# Substitutions in a minibinder against Transportin-2-like

The target is Transportin-2-like from Percomorphaceae, possibly a single domain of that protein.

Target sequence: MEWQPDEQGLQQVLQLLKDSQSPNTVTQRAVQQKLEQLNQFPDFNNYLIFVLTRLKTEDEPTRSLSGLILKNNVKAHYQNFPPTVADFIKQECLNNIGDPSPLIRATIGDLIRSHSLPCVLVCLRLI

Starting binder sequence: SPEQEERIDIYISQIADLVADIRELKRRAKKASGEERRKLEGEAEFLRRMLNKVIRELEEEAEQ

This is the structural model for those sequences.
Amino acid sequence: MEWQPDEQGLQQVLQLLKDSQSPNTVTQRAVQQKLEQLNQFPDFNNYLIFVLTRLKTEDEPTRSLSGLILKNNVKAHYQNFPPTVADFIKQECLNNIGDPSPLIRATIGDLIRSHSLPCVLVCLRLI
Amino acid sequence: SPEQEERIDIYISQIADLVADIRELKRRAKKASGEERRKLEGEAEFLRRMLNKVIRELEEEAEQ
Repeated sequence: MEWQPDEQGLQQVLQLLKDSQSPNTVTQRAVQQKLEQLNQFPDFNNYLIFVLTRLKTEDEPTRSLSGLILKNNVKAHYQNFPPTVADFIKQECLNNIGDPSPLIRATIGDLIRSHSLPCVLVCLRLI
Repeated sequence: SPEQEERIDIYISQIADLVADIRELKRRAKKASGEERRKLEGEAEFLRRMLNKVIRELEEEAEQ
């Protein structure tokens, strides 16, 4: 069975991503503290990829930001991701590499590239 | 090396664009019929062969 978000969890992640785009300094500090907390949970990365690839009606800046945060997490922590999380991210990248939005396509490309080179090759062979 | 990394970025960008173009051609082909449909399907097949070639080139680059 494919991973599915909890709806309340998804709404919390979406609100965090939107607050992250606020110019307000107090909001930015609160967002940073929340991101530091959430980055400790591997399932947070499942939410990030879901927003990027599945919420096609969500505004593109929010979707792209989700991918950027995920890219940073992959660069920093990929070796510690549970196999199920790592596999979901790779599958979503593969399935959505040809997104019709140039911004989302570029974001997914960057995310693929942030993986280790052996992982990139495995992913791209499945296309 | 910085040159290898740049080439890899270009390959990934080419792969992404080819996949997007193939999907659009297939979408248009489903709405078309007769000769137009065959033309669109032929174009998609040509791009699939190019996609496979770019993937092979990336694999070769990565092995260096």

All structures here are computed, as is every verdict on whether binding rises, falls or holds; nothing is measured.

## Candidate 1: V19L/R48E

The starting binder is the first baseline. Its V19, in helix 1, rests against the target's loop residues I97 and G98, while its R48, in helix 2, hydrogen-bonds to the backbone of target I127. What follows from enlarging the valine and reversing the arginine's charge?

Result: The candidate underperforms badly in silico and is dropped. It has no reliable docked position. Leucine may crowd the loop, and glutamate cannot donate arginine's hydrogen bond, but the two effects cannot be separated.

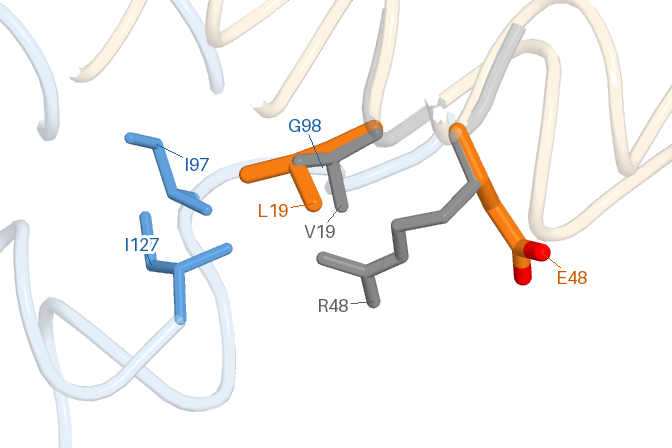
V19L/R48E is laid onto the earlier design's pose near target I97, G98 and I127, with old side chains gray, new ones orange and target residues blue. The close-ups each come from a single predicted structure, whose polar contacts are dashed; only those that persist from model to model count as bonds in the text.

## Candidate 2: D9N/L51Q

Binder D9, in helix 1, lies against target R113 and forms a salt bridge with it. Binder L51, in helix 2, only grazes target I127. How does the design fare with amides at both positions?

Result: Computed binding falls steeply, so the baseline stands. The model cannot place this binder with confidence. Either the lost charge or the replacement of a hydrophobic side chain could be responsible.

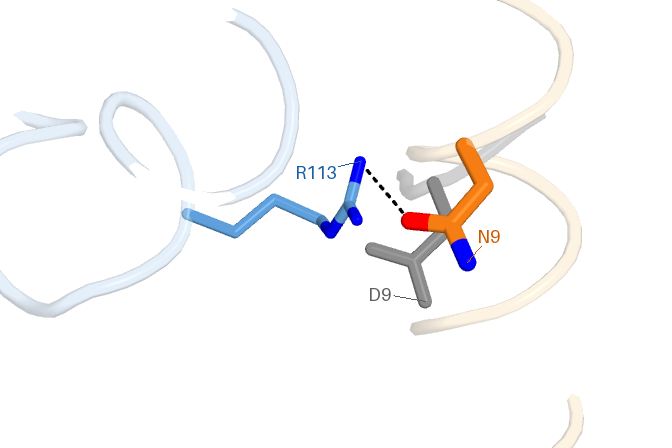
D9N is shown beside target R113.

## Candidate 3: S13M/R23K

In helix 1, binder S13 has no consistent partner, and binder R23 hydrogen-bonds to the backbone of target N95. What do methionine and lysine do here?

Result: The pair outperforms the baseline in silico and replaces it. M13 reaches target A106, K23 keeps the backbone bond, and binder I8 now meets target R113. The added nonpolar contact is a plausible source of the gain, although neither substitution is tested alone.

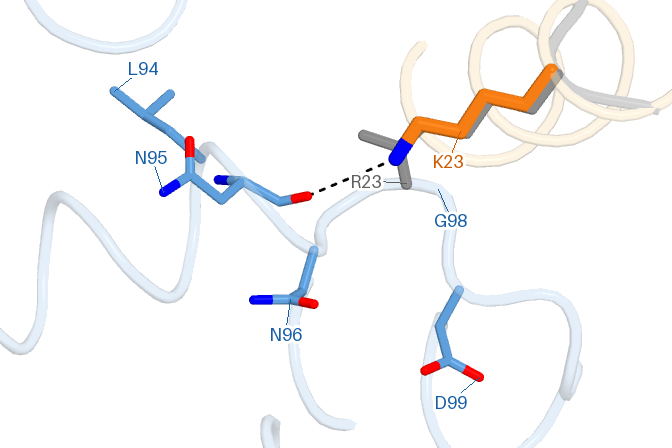
R23K is shown with target L94, N95, N96, G98 and D99.

## Candidate 4: A16Q/V19A

Binder A16 sits against target I97, and binder V19, a helical turn away, covers I97 and G98. What happens when one grows and the other shrinks?

Result: This candidate is far inferior by the score and is discarded. No trustworthy complex emerges. Glutamine may not fit the space that alanine occupies, and trimming V19 may remove useful nonpolar surface.

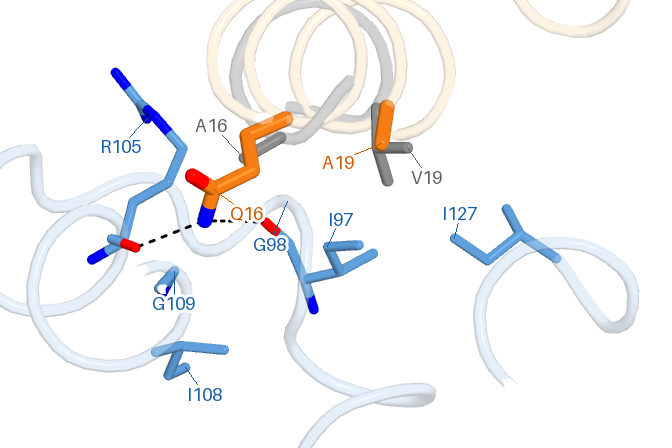
A16Q/V19A is shown among target residues including I97, G98 and R105.

## Candidate 5: E45R

Binder E45, in helix 2, makes no lasting contact with the target. Does reversing its charge matter?

Result: Computed binding is essentially unchanged, and the baseline keeps E45. Arginine finds no steady partner either, which probably explains why the position tolerates both charges.

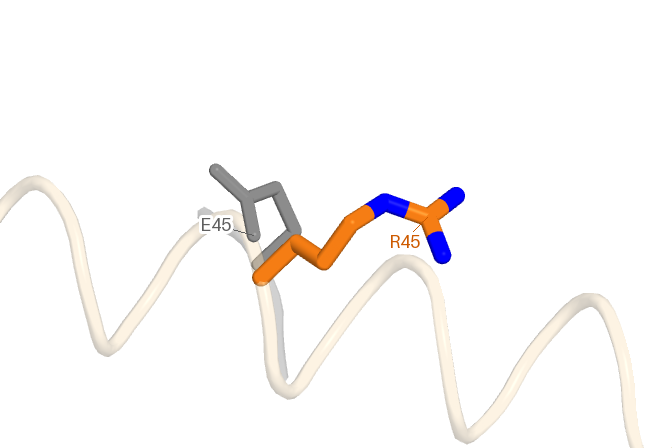
E45R is shown with no target residue close enough to draw.

## Candidate 6: A20Q/R48Q/L51Y

Binder A20 nestles against target G98 and R105. In the binder's helix 2, R48 bonds to the backbone of target I127, which L51 brushes. How do two glutamines and a tyrosine compare?

Result: The combination is predicted to impair binding severely and is not kept. Its placement on the target is uncertain. Crowding at position 20, loss of the arginine and added bulk at 51 are all possible causes.

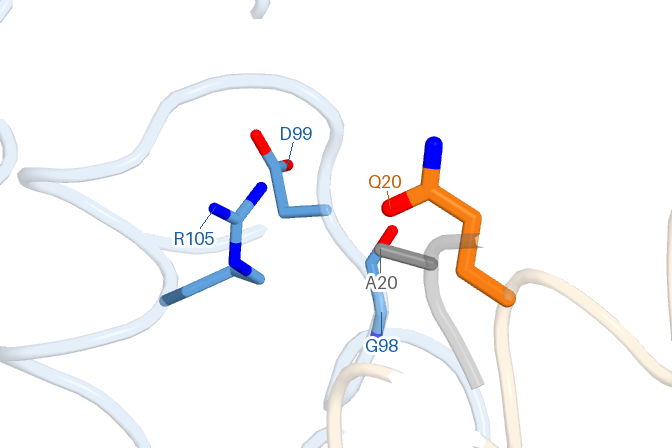
A20Q is shown beside target G98, D99 and R105.

## Candidate 7: D9G

Binder D9 still lies against target R113 and pairs with its charge. What is the effect of removing the side chain altogether?

Result: Computed binding goes up, and G9 enters the baseline. Glycine hardly contacts R113, but binder E6 takes over the salt bridge. Binder I12 gains target I112 and binder A16 gains target R105, while binder I8 leaves R113. The freed space may let helix 1 settle more closely. Since D9 is dispensable, its lost charge alone is an unlikely explanation for candidate 2.

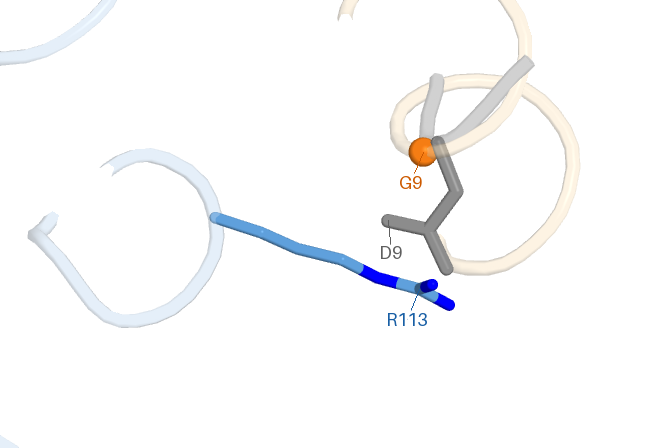
D9G is shown next to target R113.

## Candidate 8: S1G

Binder S1 lies in the loop at the start of the chain, with no regular target contact. What does glycine do there?

Result: The two designs are about level by the score, so S1 stays. G1 also has no steady partner. The salt bridge from binder E6 to target R113 disappears without evident cost, suggesting that it is not essential.

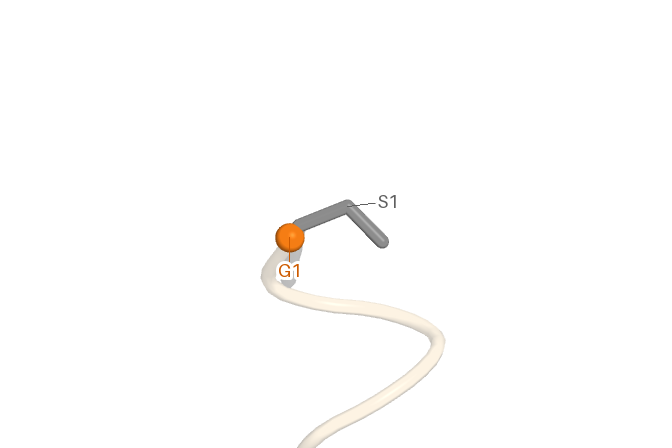
S1G is shown with no target residue within drawing distance.

## Candidate 9: D17Q

Binder D17, in helix 1, forms a salt bridge with target R105. How does a longer, neutral side chain compare?

Result: D17Q underperforms in silico and is set aside. Glutamine still hydrogen-bonds to R105, but it lacks the charge attraction that probably makes aspartate the better partner.

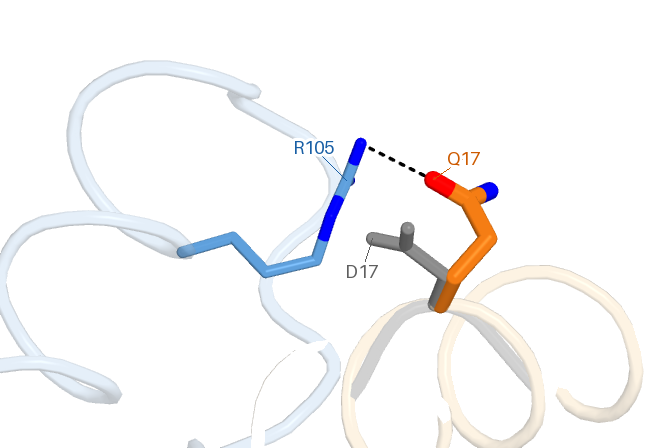
D17Q is shown with target R105.

## Candidate 10: K23N/E45R/N52D

In the current baseline, binder K23 only skims target N95 and G98. Binder E45 and N52, in helix 2, have no stable target contacts. What comes of changing all three?

Result: The trio is superior by the score and is carried forward. N23 lightly touches G98, while R45 and D52 have no steady partners, so the contacts do not explain the gain. E45R alone was neutral earlier, but its role in this combination is unknown.

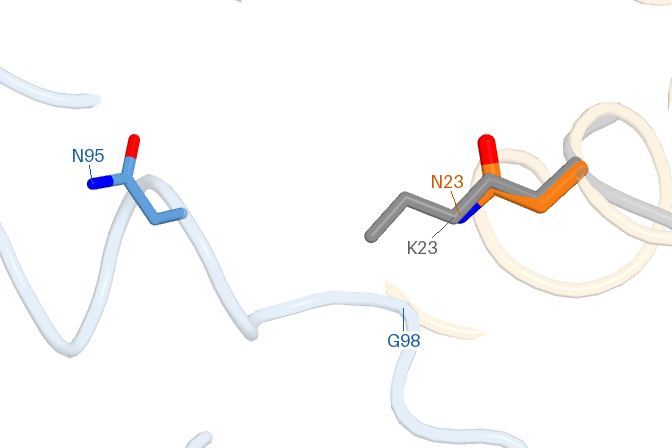
K23N is shown near target N95 and G98.

## Candidate 11: D17N/N23Y

Binder D17 pairs with target R105, and binder N23 brushes target G98. What happens with an amide at 17 and an aromatic ring at 23?

Result: Computed binding goes down, and the baseline is retained. N17 hydrogen-bonds to R105, and Y23 remains marginal at G98. Tyrosine may contribute to the decline, but the resemblance to D17Q points to the missing negative charge.

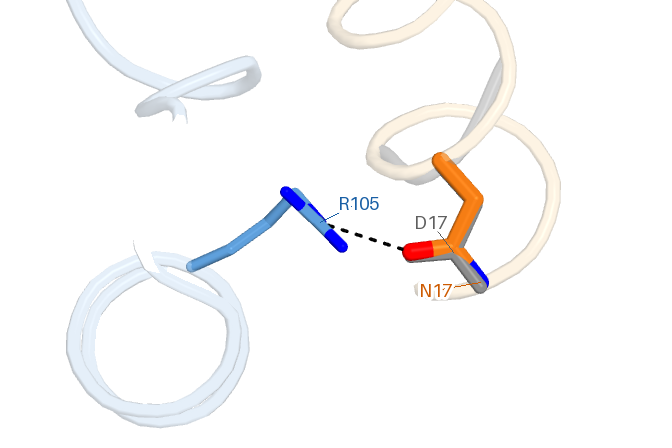
D17N is shown beside target R105.

## Candidate 12: E5V/A16G

Binder E5, early in helix 1, has a backbone hydrogen bond with target R113. Binder A16 fits against target I97 and R105. How do valine and glycine perform?

Result: The pair is predicted to impair binding and is not adopted. V5 leans on R113 without the hydrogen bond, and G16 only grazes I97, G98 and R105. Losing alanine's methyl group probably loosens the fit and may destabilize the helix, though E5V could share the blame.

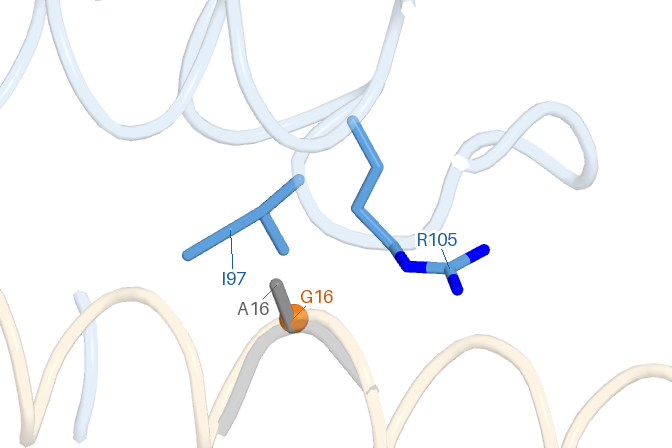
A16G is shown with target I97 and R105.

## Candidate 13: A16I/E59I

Binder A16 contacts target I97 and R105. Binder E59, in helix 2, lies along target R125 and forms a salt bridge with it. What does isoleucine do at both sites?

Result: The candidate is markedly inferior by the score, leaving the baseline in place. Both isoleucines keep their neighbors, but the R125 salt bridge is gone. Binder E5 also loses its bond to target R113, and binder I12 leaves target G109. A bulkier residue 16 may prop helix 1 away from the target, although the lost charge at 59 could matter too.

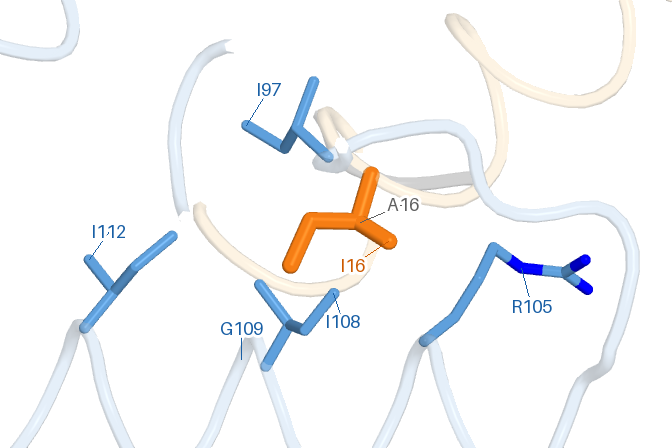
A16I is shown among target I97, R105, I108, G109 and I112.

## Candidate 14: I12Y/L58W

Binder I12, in helix 1, sits against target G109, I112 and R113. Binder L58, in helix 2, meets target L121 and L124. How do aromatic replacements fare?

Result: Computed binding drops sharply, and neither is kept. W58 retains leucine's partners, while Y12 trades R113 for target I97 and L124. Binder E5, I8 and A16 lose their contacts with target R113, L117 and R105, respectively. These scattered losses suggest that the added bulk displaces helix 1.

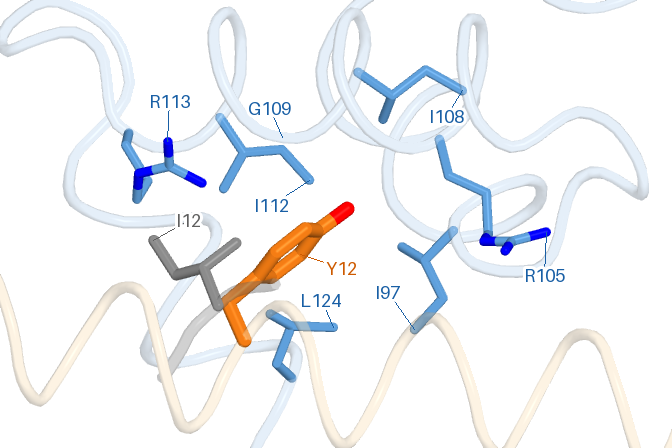
I12Y is shown among target residues including I97, G109, I112, R113 and L124.

## Candidate 15: I8V/E43K

Binder I8, in helix 1, now rests on target L117, while binder E43, in helix 2, has no consistent partner. What follows from shortening the first and reversing the charge of the second?

Result: The pair is predicted to improve binding and becomes the baseline. V8 keeps L117, K43 makes no steady contact, and binder I12 gains target V120. The smaller valine may permit a closer approach, but an indirect effect of E43K cannot be excluded.

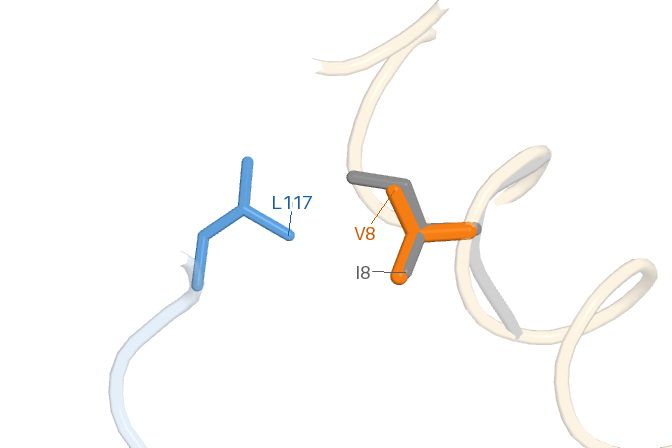
I8V is shown beside target L117.

## Candidate 16: I55W

Binder I55, in helix 2, makes only glancing contact with target L124 and I127. What is the effect of a much larger side chain?

Result: I55W underperforms in silico, so isoleucine stays. W55 lies against target L121, L124 and R125, and binder M13 gains target R105. The added contacts do not account for the decline; the ring may impose strain.

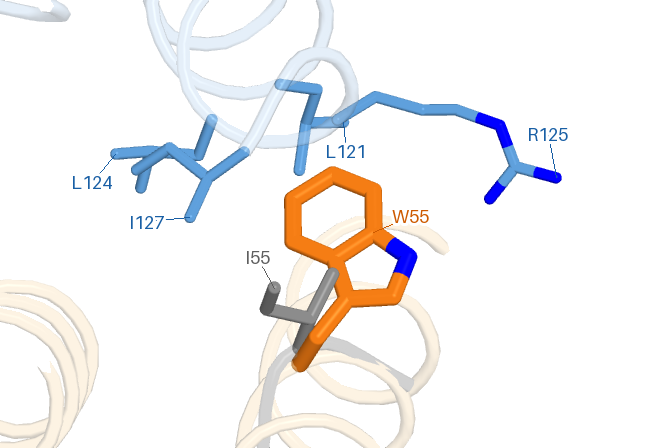
I55W is shown with target L121, L124, R125 and I127.

## Candidate 17: R56E

Binder R56, in helix 2, has no lasting contact with the target. What does a negative charge do here?

Result: Computed binding holds roughly steady, and the baseline keeps R56. Glutamate also stays clear of the target, which probably explains the indifference.

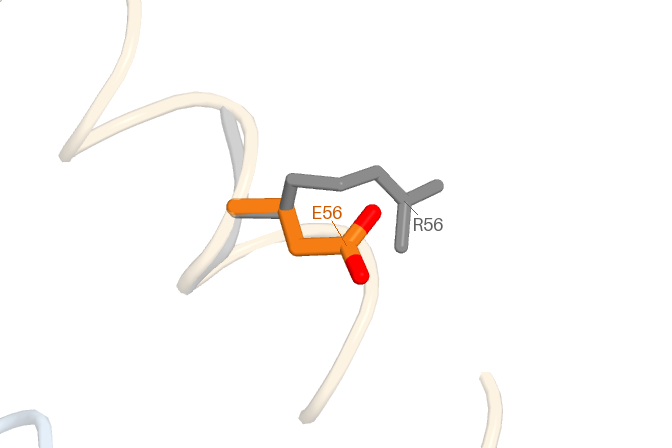
R56E is shown with no target residue near enough to include.

## Candidate 18: I12Y

Binder I12 now touches target G109, I112, R113 and V120. How does tyrosine fare when it is the only substitution?

Result: It is far inferior by the score and is dropped. Y12 keeps G109 and I112 and reaches target L124, but gives up R113 and V120. Binder M13 gains target R105, while binder A16 loses it, binder V19 leaves target I97, and the salt bridge from binder E6 breaks. The ring appears too large for this site, which could be enough to explain candidate 14.

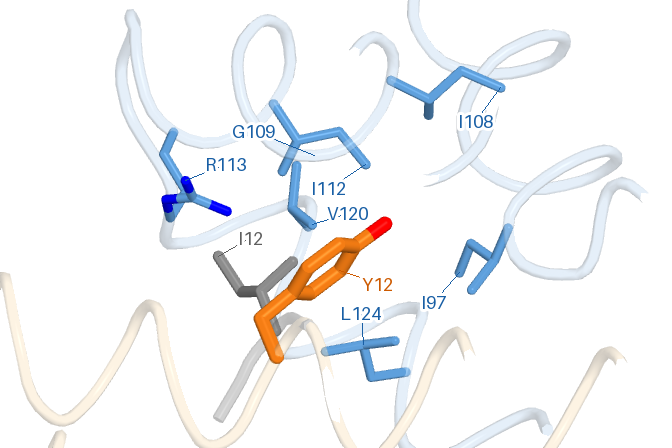
I12Y is shown among target residues including G109, I112, R113, V120 and L124.

## Candidate 19: I15L/N23H/L58W

Binder I15, in helix 1, grazes target I97, L124 and I127. Binder N23 skims target G98, and binder L58 rests on target L121. What is the combined effect of leucine, histidine and tryptophan?

Result: Computed binding goes down substantially, and the baseline stands. L15 settles on L124, H23 stays marginal at G98, and W58 spans target V120, L121 and L124. Binder I12 loses V120, binder A62 loses target L117, and binder E6 loses its salt bridge to target R113. Tryptophan may wedge the surfaces apart, but it is never tested alone.

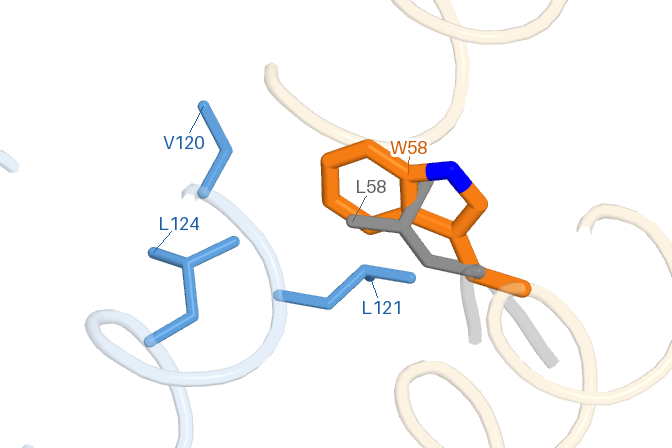
L58W is shown with target V120, L121 and L124.

## What this target wants from a binder

The best design is candidate 15, which carries I8V, D9G, S13M, R23N, E43K, E45R and N52D. It far outperforms the starting binder in silico, and its interface is predicted with confidence.

Final binder sequence: SPEQEERVGIYIMQIADLVADINELKRRAKKASGEERRKLEGKARFLRRMLDKVIRELEEEAEQ

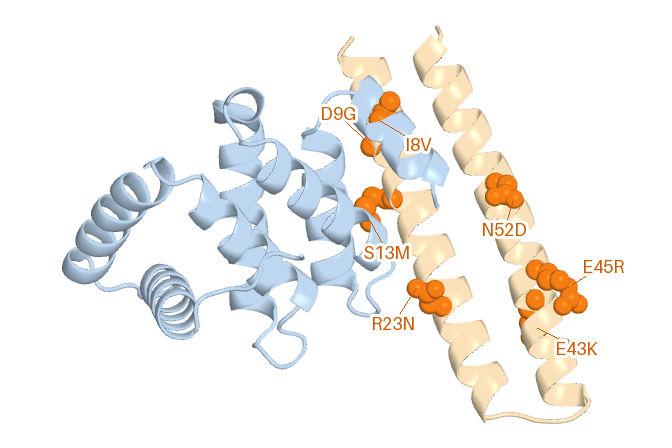
The final complex shows the target in pale blue and the binder in pale orange, with side chains that differ from the start as orange spheres.

The predictions favor a close fit along the binder's helix 1, built from small or medium nonpolar side chains. Binder I12 is central, covering target G109, I112, R113 and V120. Binder V8 meets target L117, and binder M13 meets target A106. Binder A16, V19 and A20 lie against the patch formed by target I97, G98 and R105, where every candidate that resizes them scores lower, though always with other substitutions present.

The favored polar pattern is an acidic residue at binder position 17, facing target R105. Near target R113, glycine is preferred to aspartate at binder position 9, with binder E5 and E6 supplying the polar contacts. In helix 2, binder L58 and A62 cover the target's L121 and L117, and binder R48 bonds to the backbone of target I127. Charge reversals at binder positions 45 and 56 make little difference on their own.

The predictions argue against tyrosine at binder position 12, tryptophan at 55, a neutral amide at 17 and, less certainly, tryptophan at 58. On this surface, a larger side chain can touch more of the target and still lower computed binding.